# Mutating a nanobody against an ArsR family regulator

The binder covers a largely helical surface of an ArsR family transcriptional regulator from Rhodocyclales, where aromatic and aliphatic side chains lie among charged ones. All structures and binding effects here are estimates from computer models, untested by experiment.

Target sequence: MSTTAEREATRIRRRAILSVLLFADVQTMPVRRLRDELEALYGQVVTVDRVRADVLWLADVGLVRAGADVAALTEDGRDVVLERKPMPGEA

Starting nanobody: EVQLVESGGGLVQPGGSLTLSCAASGSGYRFPLMAWYRQAPGKKRELVAGINSTGSTRYMDSVKGRFTISRDNAKNSVYLQMNSLRAEDTAVYYCAAFTLDSSGNNGIYWGQGTLVTVSS

Backbone model:
Amino acid sequence: MSTTAEREATRIRRRAILSVLLFADVQTMPVRRLRDELEALYGQVVTVDRVRADVLWLADVGLVRAGADVAALTEDGRDVVLERKPMPGEA
Amino acid sequence: EVQLVESGGGLVQPGGSLTLSCAASGSGYRFPLMAWYRQAPGKKRELVAGINSTGSTRYMDSVKGRFTISRDNAKNSVYLQMNSLRAEDTAVYYCAAFTLDSSGNNGIYWGQGTLVTVSS
């Protein structure tokens, strides 16, 4: 997979994570369920470890709160998925 | 290019019912998630109900038991059955479609909104 294709896949997956969380109860979901929802809804077959890494990246930029293998959407994360703010690193 | 057409809003008395409909169109697009949001004057737009392409649903607490969301994947349409309407349900209701295009890119599209007024 090329560097460009890898960056695109990661960007798409991270936005999909925010979309799944937006619909979750209290906008919170275990990482393993996030992995399952990404496959079911977006056709993305990825490991739990890959999703965990994405959750940590999203937490570092303030779009989710990460805890004991759980991700919760922040207000900034909601704004990004609803296109009120740009995703960090996207011009 | 995705277009959403909402219909079904109107004026209704408390305790009444309405059905909102939304049809999404867009060649080459899939719709993993579709939802209804609402916005009352002076308030933030809030999720009312959502439904994914496998049929799983989400509802805000204040509408559980009164509202039912459903979808027809063949028509890319989503419906909101609203029963036992209250004055607090008065708002402009927006259809939202979370999209996936043929290249794998995702996005969100909004309808123009349909007004629901619950008043005696």

Numbering is sequential along each chain, and CDR1 to CDR3 are the nanobody's binding loops. Every mutation is made in the nanobody, and each variant is compared with the parent sequence, the best design so far.

## Variant 1

Problem: Phe98 in CDR3 rests against target Ser19, Leu22 and Phe23. How does phenylalanine 98 to leucine alter recognition?

Solution: Predicted recognition worsens, and no reliable binding pose emerges. Leucine is hydrophobic too, but probably cannot fill the ring's space.

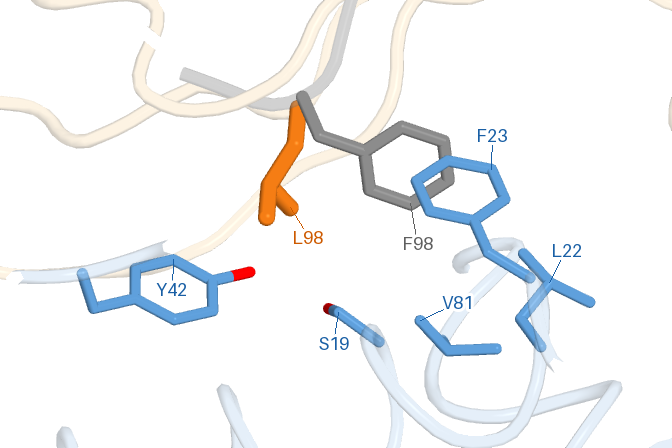
Phenylalanine 98 to leucine, with the old side chain gray, the new one orange and target residues, including Ser19, Leu22 and Phe23, blue. Each close-up shows one of several predicted models, with close polar atoms joined by dashes; the text follows the consensus of the predictions, so the two can differ.

## Variant 2

Problem: Met34 in CDR1 only grazes target Phe23. What is the expected outcome of methionine 34 to valine?

Solution: Binding is expected to fall sharply, with the pose uncertain. So slight a contact cannot explain this; methionine may support the loop from within.

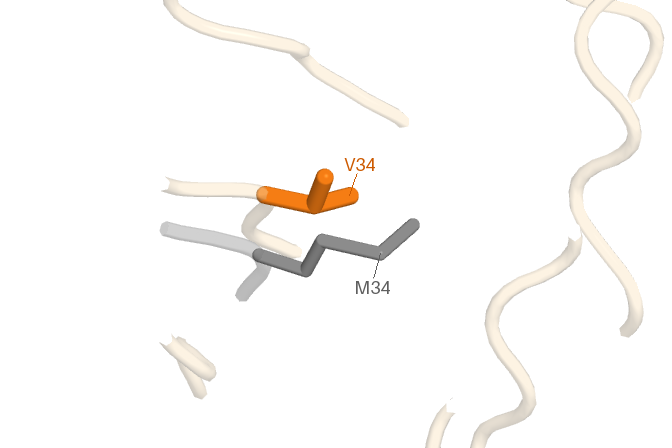
Methionine 34 to valine, with no target residue near enough to draw.

## Variant 3

Problem: What would you expect phenylalanine 98 to methionine, against target Ser19, Leu22 and Phe23, to do to binding strength?

Solution: The prediction is weaker binding, without a dependable pose. A flexible chain seems a poor substitute for a flat, rigid ring.

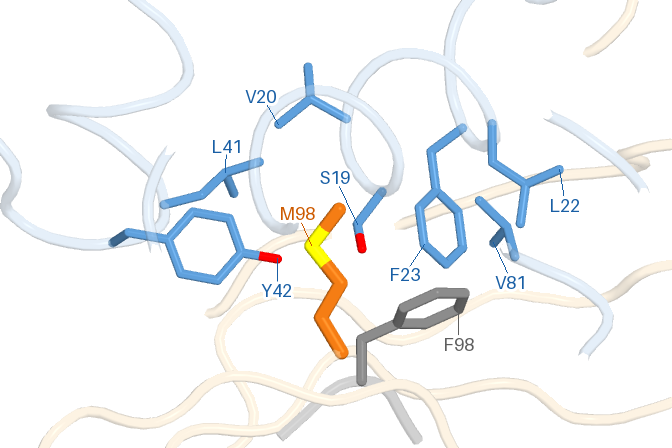
Phenylalanine 98 to methionine, near target Ser19, Leu22 and Phe23.

## Variant 4

Problem: Arg30 in CDR1 brushes target Leu41. How does arginine 30 to valine affect recognition?

Solution: Modelled recognition becomes much worse, and the placement is unclear. The contacts offer little explanation, though a short, branched, nonpolar residue may suit this loop poorly.

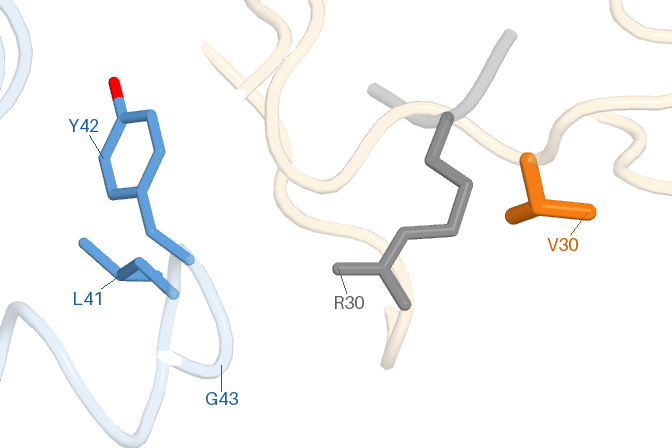
Arginine 30 to valine, near target Leu41, Tyr42 and Gly43.

## Variant 5

Problem: Ser53 in CDR2 just reaches target Leu41. What outcome is expected from serine 53 to arginine?

Solution: Predicted binding is about unchanged, so the parent sequence stays. Arginine hydrogen-bonds to the backbone of target Ala40, but immobilising a long side chain may cancel the benefit.

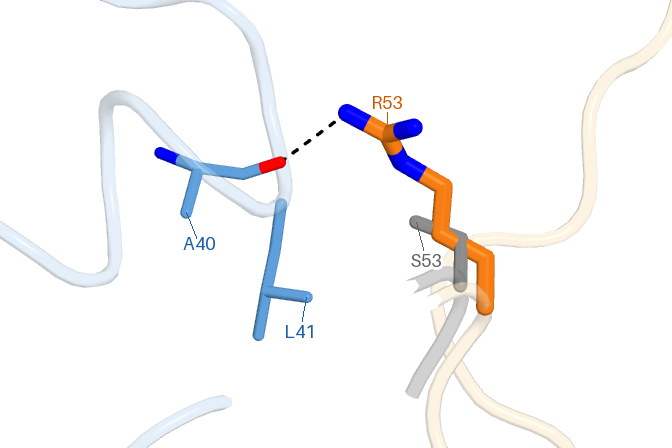
Serine 53 to arginine, beside target Ala40 and Leu41.

## Variant 6

Problem: At the same marginal contact with target Leu41, what might serine 53 to aspartate do to binding strength?

Solution: Computed binding weakens, leaving no trustworthy pose. Since arginine is tolerated, negative charge is a likelier cause than size.

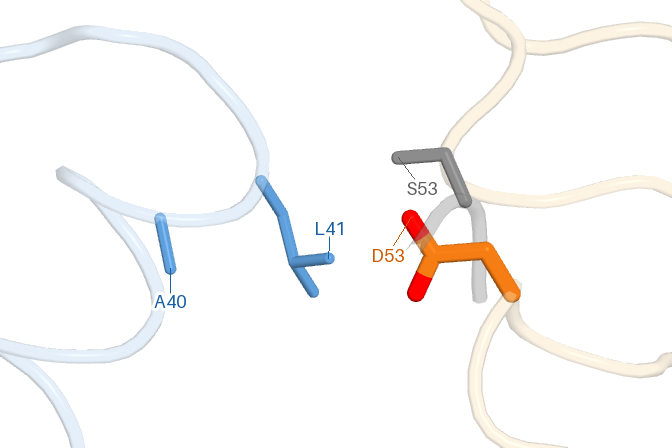
Serine 53 to aspartate, beside target Ala40 and Leu41.

## Variant 7

Problem: Ile108 in CDR3 lies against target Glu83. How does isoleucine 108 to leucine alter recognition?

Solution: Predicted recognition improves, and this becomes the parent sequence. Leu108 meets target Leu82 as well as Glu83. Moving the branch farther from the backbone apparently brings a hydrophobic neighbour within reach.

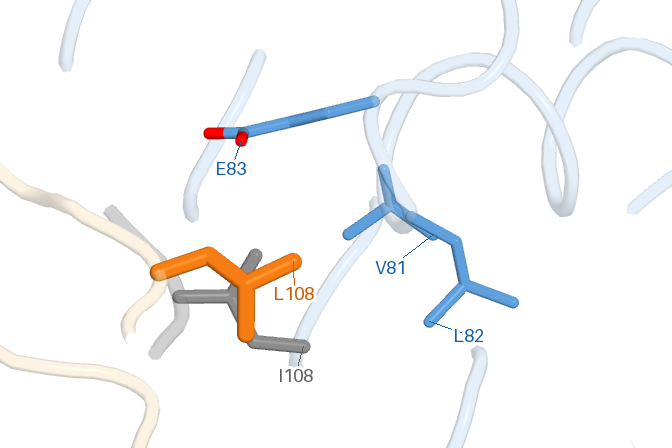
Isoleucine 108 to leucine, near target Val81, Leu82 and Glu83.

## Variant 8

Problem: In CDR2, Ile51 skims target Phe23 and Arg58 presses against it. What is the expected outcome of isoleucine 51 to methionine with arginine 58 to histidine?

Solution: Diminished binding is expected. His58 still meets Phe23, while Met51 makes no consistent target contact. The loss cannot be assigned to either mutation alone.

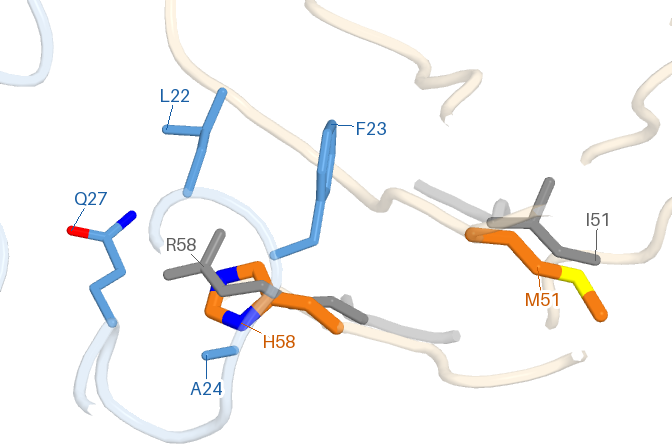
Arginine 58 to histidine and isoleucine 51 to methionine, with target Phe23, Ala24 and Gln27.

## Variant 9

Problem: Leu33 in CDR1 covers target Ser19 and Phe23. What would leucine 33 to glycine do to binding strength, if anything?

Solution: Modelled binding weakens greatly, with no convincing pose. Removing the side chain probably leaves a gap and loosens the loop.

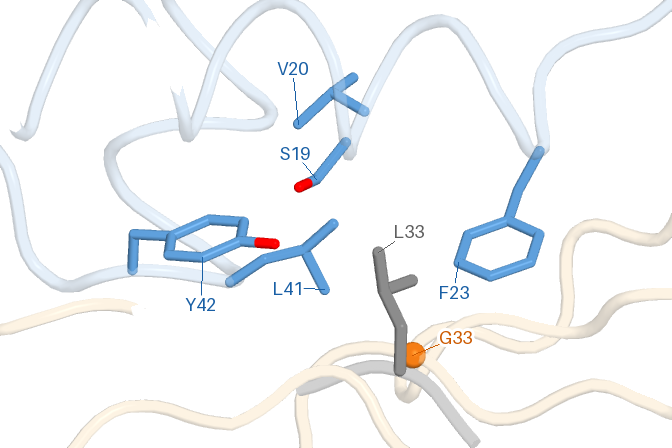
Leucine 33 to glycine, near target Ser19, Phe23 and Leu41.

## Variant 10

Problem: Gly104 in CDR3 scarcely contacts target Ile12. How does glycine 104 to threonine change recognition?

Solution: Predicted recognition deteriorates sharply, and the pose is unresolved. The loop may need a backbone bend that glycine adopts more easily than other residues.

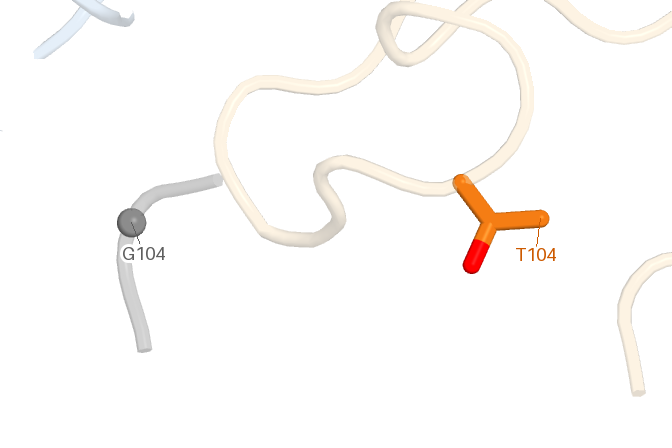
Glycine 104 to threonine, laid onto the parent's pose, with no target residue close enough to draw.

## Variant 11

Problem: Arg30 now lightly touches target Tyr42. What outcome do you expect from arginine 30 to lysine?

Solution: Binding is predicted to stay similar, and the parent keeps arginine. Lysine holds no steady target contact. Given the result with valine, length or positive charge may matter here.

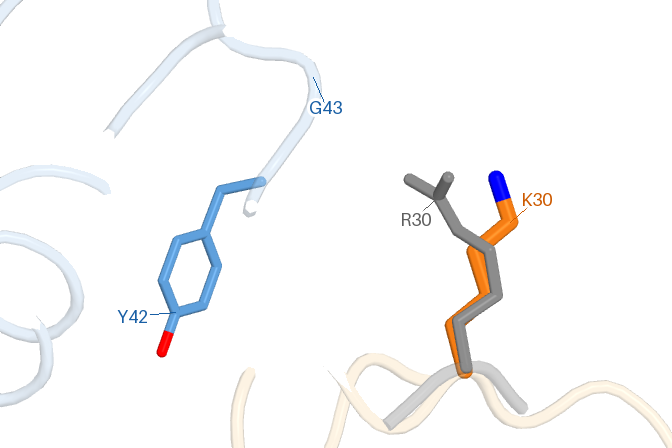
Arginine 30 to lysine, near target Tyr42 and Gly43.

## Variant 12

Problem: Arg58 leans on target Phe23. What should arginine 58 to tyrosine do to binding strength?

Solution: Computed binding is far weaker, with no reliable placement. Pairing aromatic rings sounds attractive, but arginine's flexible chain may fit where a rigid ring cannot.

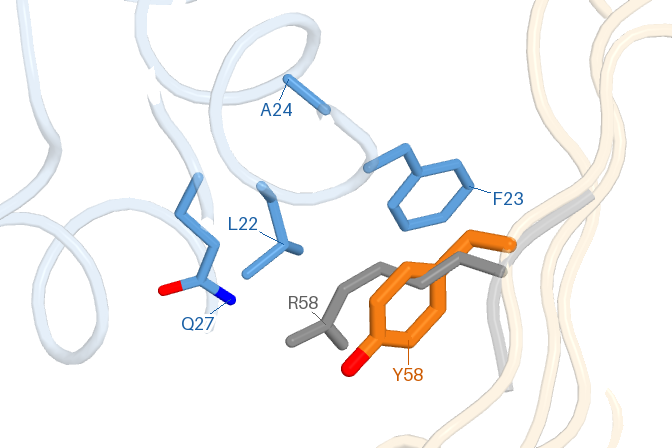
Arginine 58 to tyrosine, near target Phe23, Ala24 and Gln27.

## Variant 13

Problem: In the present parent, Phe98 sits against target Leu22 and Phe23. How does phenylalanine 98 to isoleucine alter recognition?

Solution: Modelled recognition worsens greatly, and the pose is doubtful. Isoleucine's bulk lies near the backbone, probably leaving the ring's space unfilled.

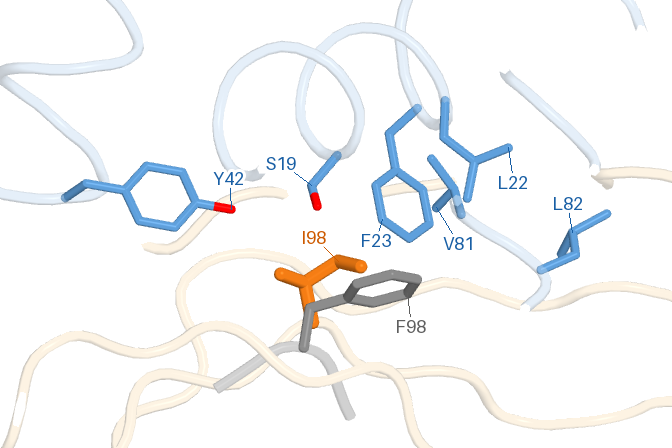
Phenylalanine 98 to isoleucine, near target Leu22, Phe23 and Val81.

## Variant 14

Problem: What is the expected outcome of glycine 104 to tyrosine, where CDR3 grazes target Ile12?

Solution: Much poorer binding is expected, without a clear pose. Two very different side chains now give the same result, supporting a need for glycine's flexibility or small size.

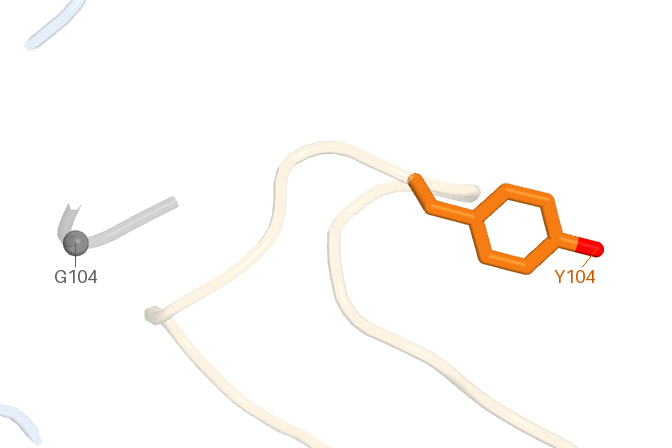
Glycine 104 to tyrosine, laid onto the parent's pose, with no target residue close enough to draw.

## Variant 15

Problem: Leu33 contacts target Ser19 and Phe23, and Leu108 contacts target Leu82 and Glu83. What would leucine 33 to methionine with leucine 108 to asparagine do to binding strength?

Solution: Predicted strength drops steeply, and no dependable pose remains. Polar asparagine may suit Leu82 poorly, or methionine may fit less snugly; the pair does not separate these effects.

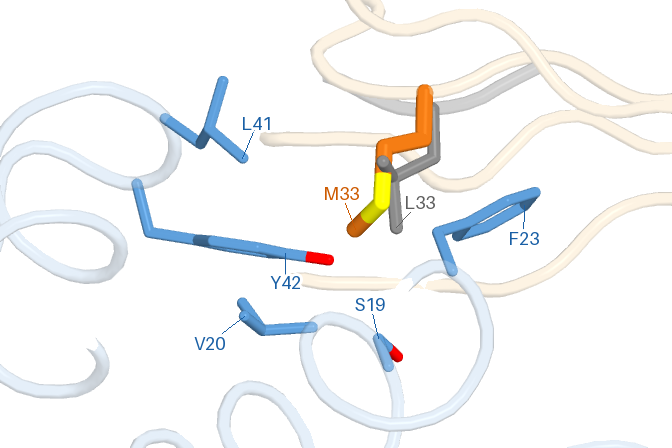
Leucine 33 to methionine, near target Ser19, Phe23 and Leu41.

## Variant 16

Problem: With Leu108 in the parent, how does phenylalanine 98 to leucine, against target Leu22 and Phe23, affect recognition?

Solution: Predicted recognition is far worse, again with an uncertain pose. The added packing at position 108 apparently cannot make up for the ring.

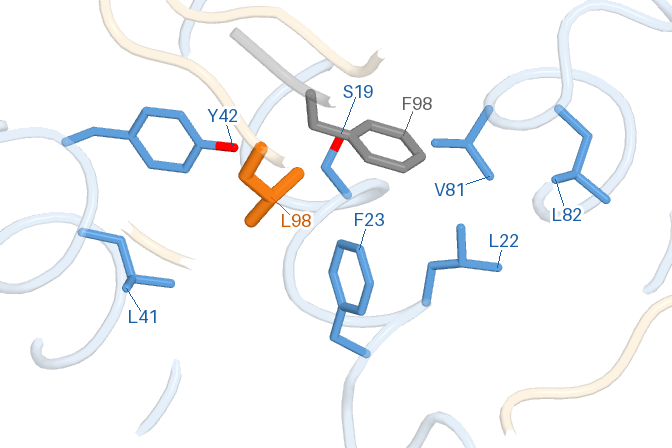
Phenylalanine 98 to leucine, near target Leu22, Phe23 and Leu82.

## Variant 17

Problem: Leu33 meets target Ser19 and Phe23, while Asn106 in CDR3 rests on target Ile12. What is the expected outcome of leucine 33 to isoleucine with asparagine 106 to isoleucine?

Solution: Greatly improved binding is expected, and both mutations enter the parent sequence. Ile33 keeps the old contacts and adds target Leu41. Ile106 spans target Ile12, Ala16 and Tyr42, and the binder's Phe98 now reaches target Val81. Broader hydrophobic burial probably explains the gain, although neither mutation can be credited alone.

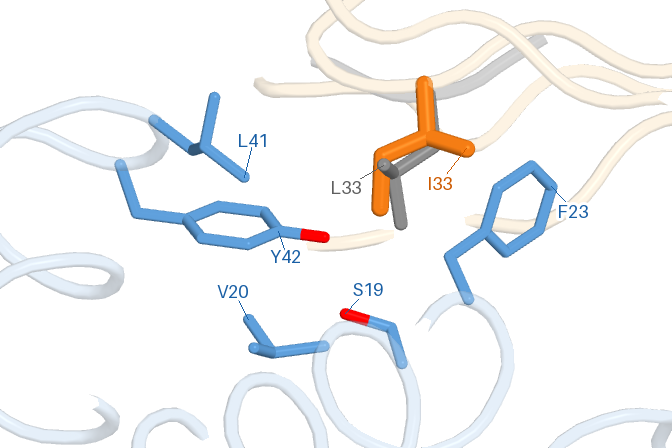
Leucine 33 to isoleucine, near target Ser19, Phe23 and Leu41.

## Variant 18

Problem: Phe98 now nestles among target Ser19, Leu22, Phe23 and Val81. What would you expect phenylalanine 98 to glutamine to do to binding strength?

Solution: Modelled binding weakens greatly. Gln98 hydrogen-bonds to target Ser19 and Tyr42 and lies against the latter. However, Ile33 loses target Ser19, Leu108 loses target Glu83, and the binder's Arg58 approaches the similarly charged target Arg33. The hydrogen bonds seemingly cannot repay the lost packing.

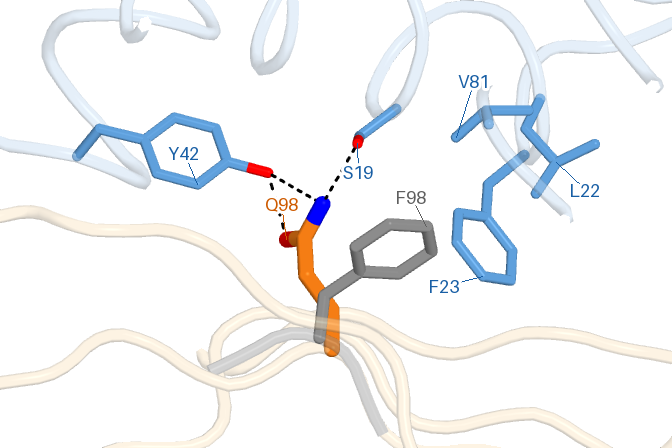
Phenylalanine 98 to glutamine, near target Ser19, Phe23 and Tyr42.

## Variant 19

Problem: Leu100 in CDR3 lies against target Tyr42. How does leucine 100 to glutamine alter recognition?

Solution: Predicted recognition improves, and the mutation is kept. Gln100 still rests on Tyr42 and hydrogen-bonds to its backbone, while the binder's Arg30 gains a hydrogen bond to the backbone of target Leu41. Here glutamine probably helps because it adds a polar bond while preserving the packing.

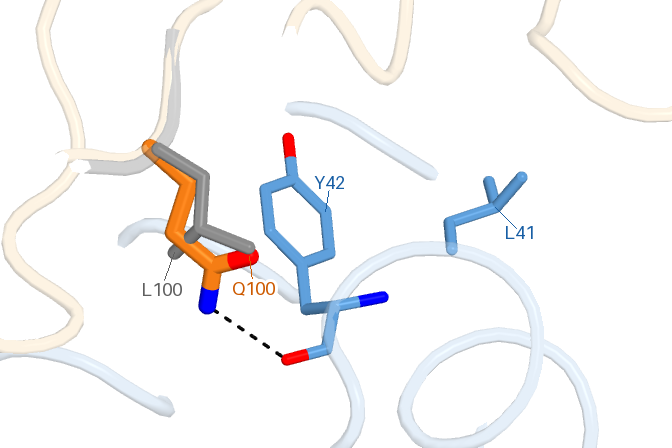
Leucine 100 to glutamine, beside target Leu41 and Tyr42.

## What this target wants from a binder

The best design is variant 19, carrying Ile33, Gln100, Ile106 and Leu108. It is predicted to bind far better than the start, with a confidently modelled interface.

Final sequence: EVQLVESGGGLVQPGGSLTLSCAASGSGYRFPIMAWYRQAPGKKRELVAGINSTGSTRYMDSVKGRFTISRDNAKNSVYLQMNSLRAEDTAVYYCAAFTQDSSGNIGLYWGQGTLVTVSS

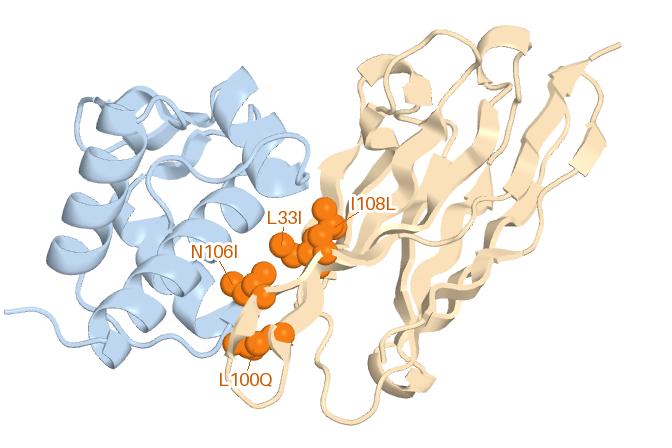
The final complex, with the target pale blue, the binder pale orange and side chains that differ from the start as orange spheres.

The predictions favor a hydrophobic core around target Phe23, formed by the binder's Phe98 and Ile33 with Ala35, Leu47 and Arg58. Position 98 prefers its aromatic ring to every replacement tried. Isoleucines at 33 and 106 are favored as a pair, the latter covering target Ile12, Arg15, Ala16 and Tyr42. The binder's Leu108 and Trp110 supply nonpolar surface for target Leu82.

At target Leu41 and Tyr42, the models favor packing from Pro32 and Asn52, together with long polar side chains at 30 and 100 that reach the target's backbone. They argue against replacing Gly104, removing the side chain at 33, or introducing valine at 30 or 34, aspartate at 53 or tyrosine at 58.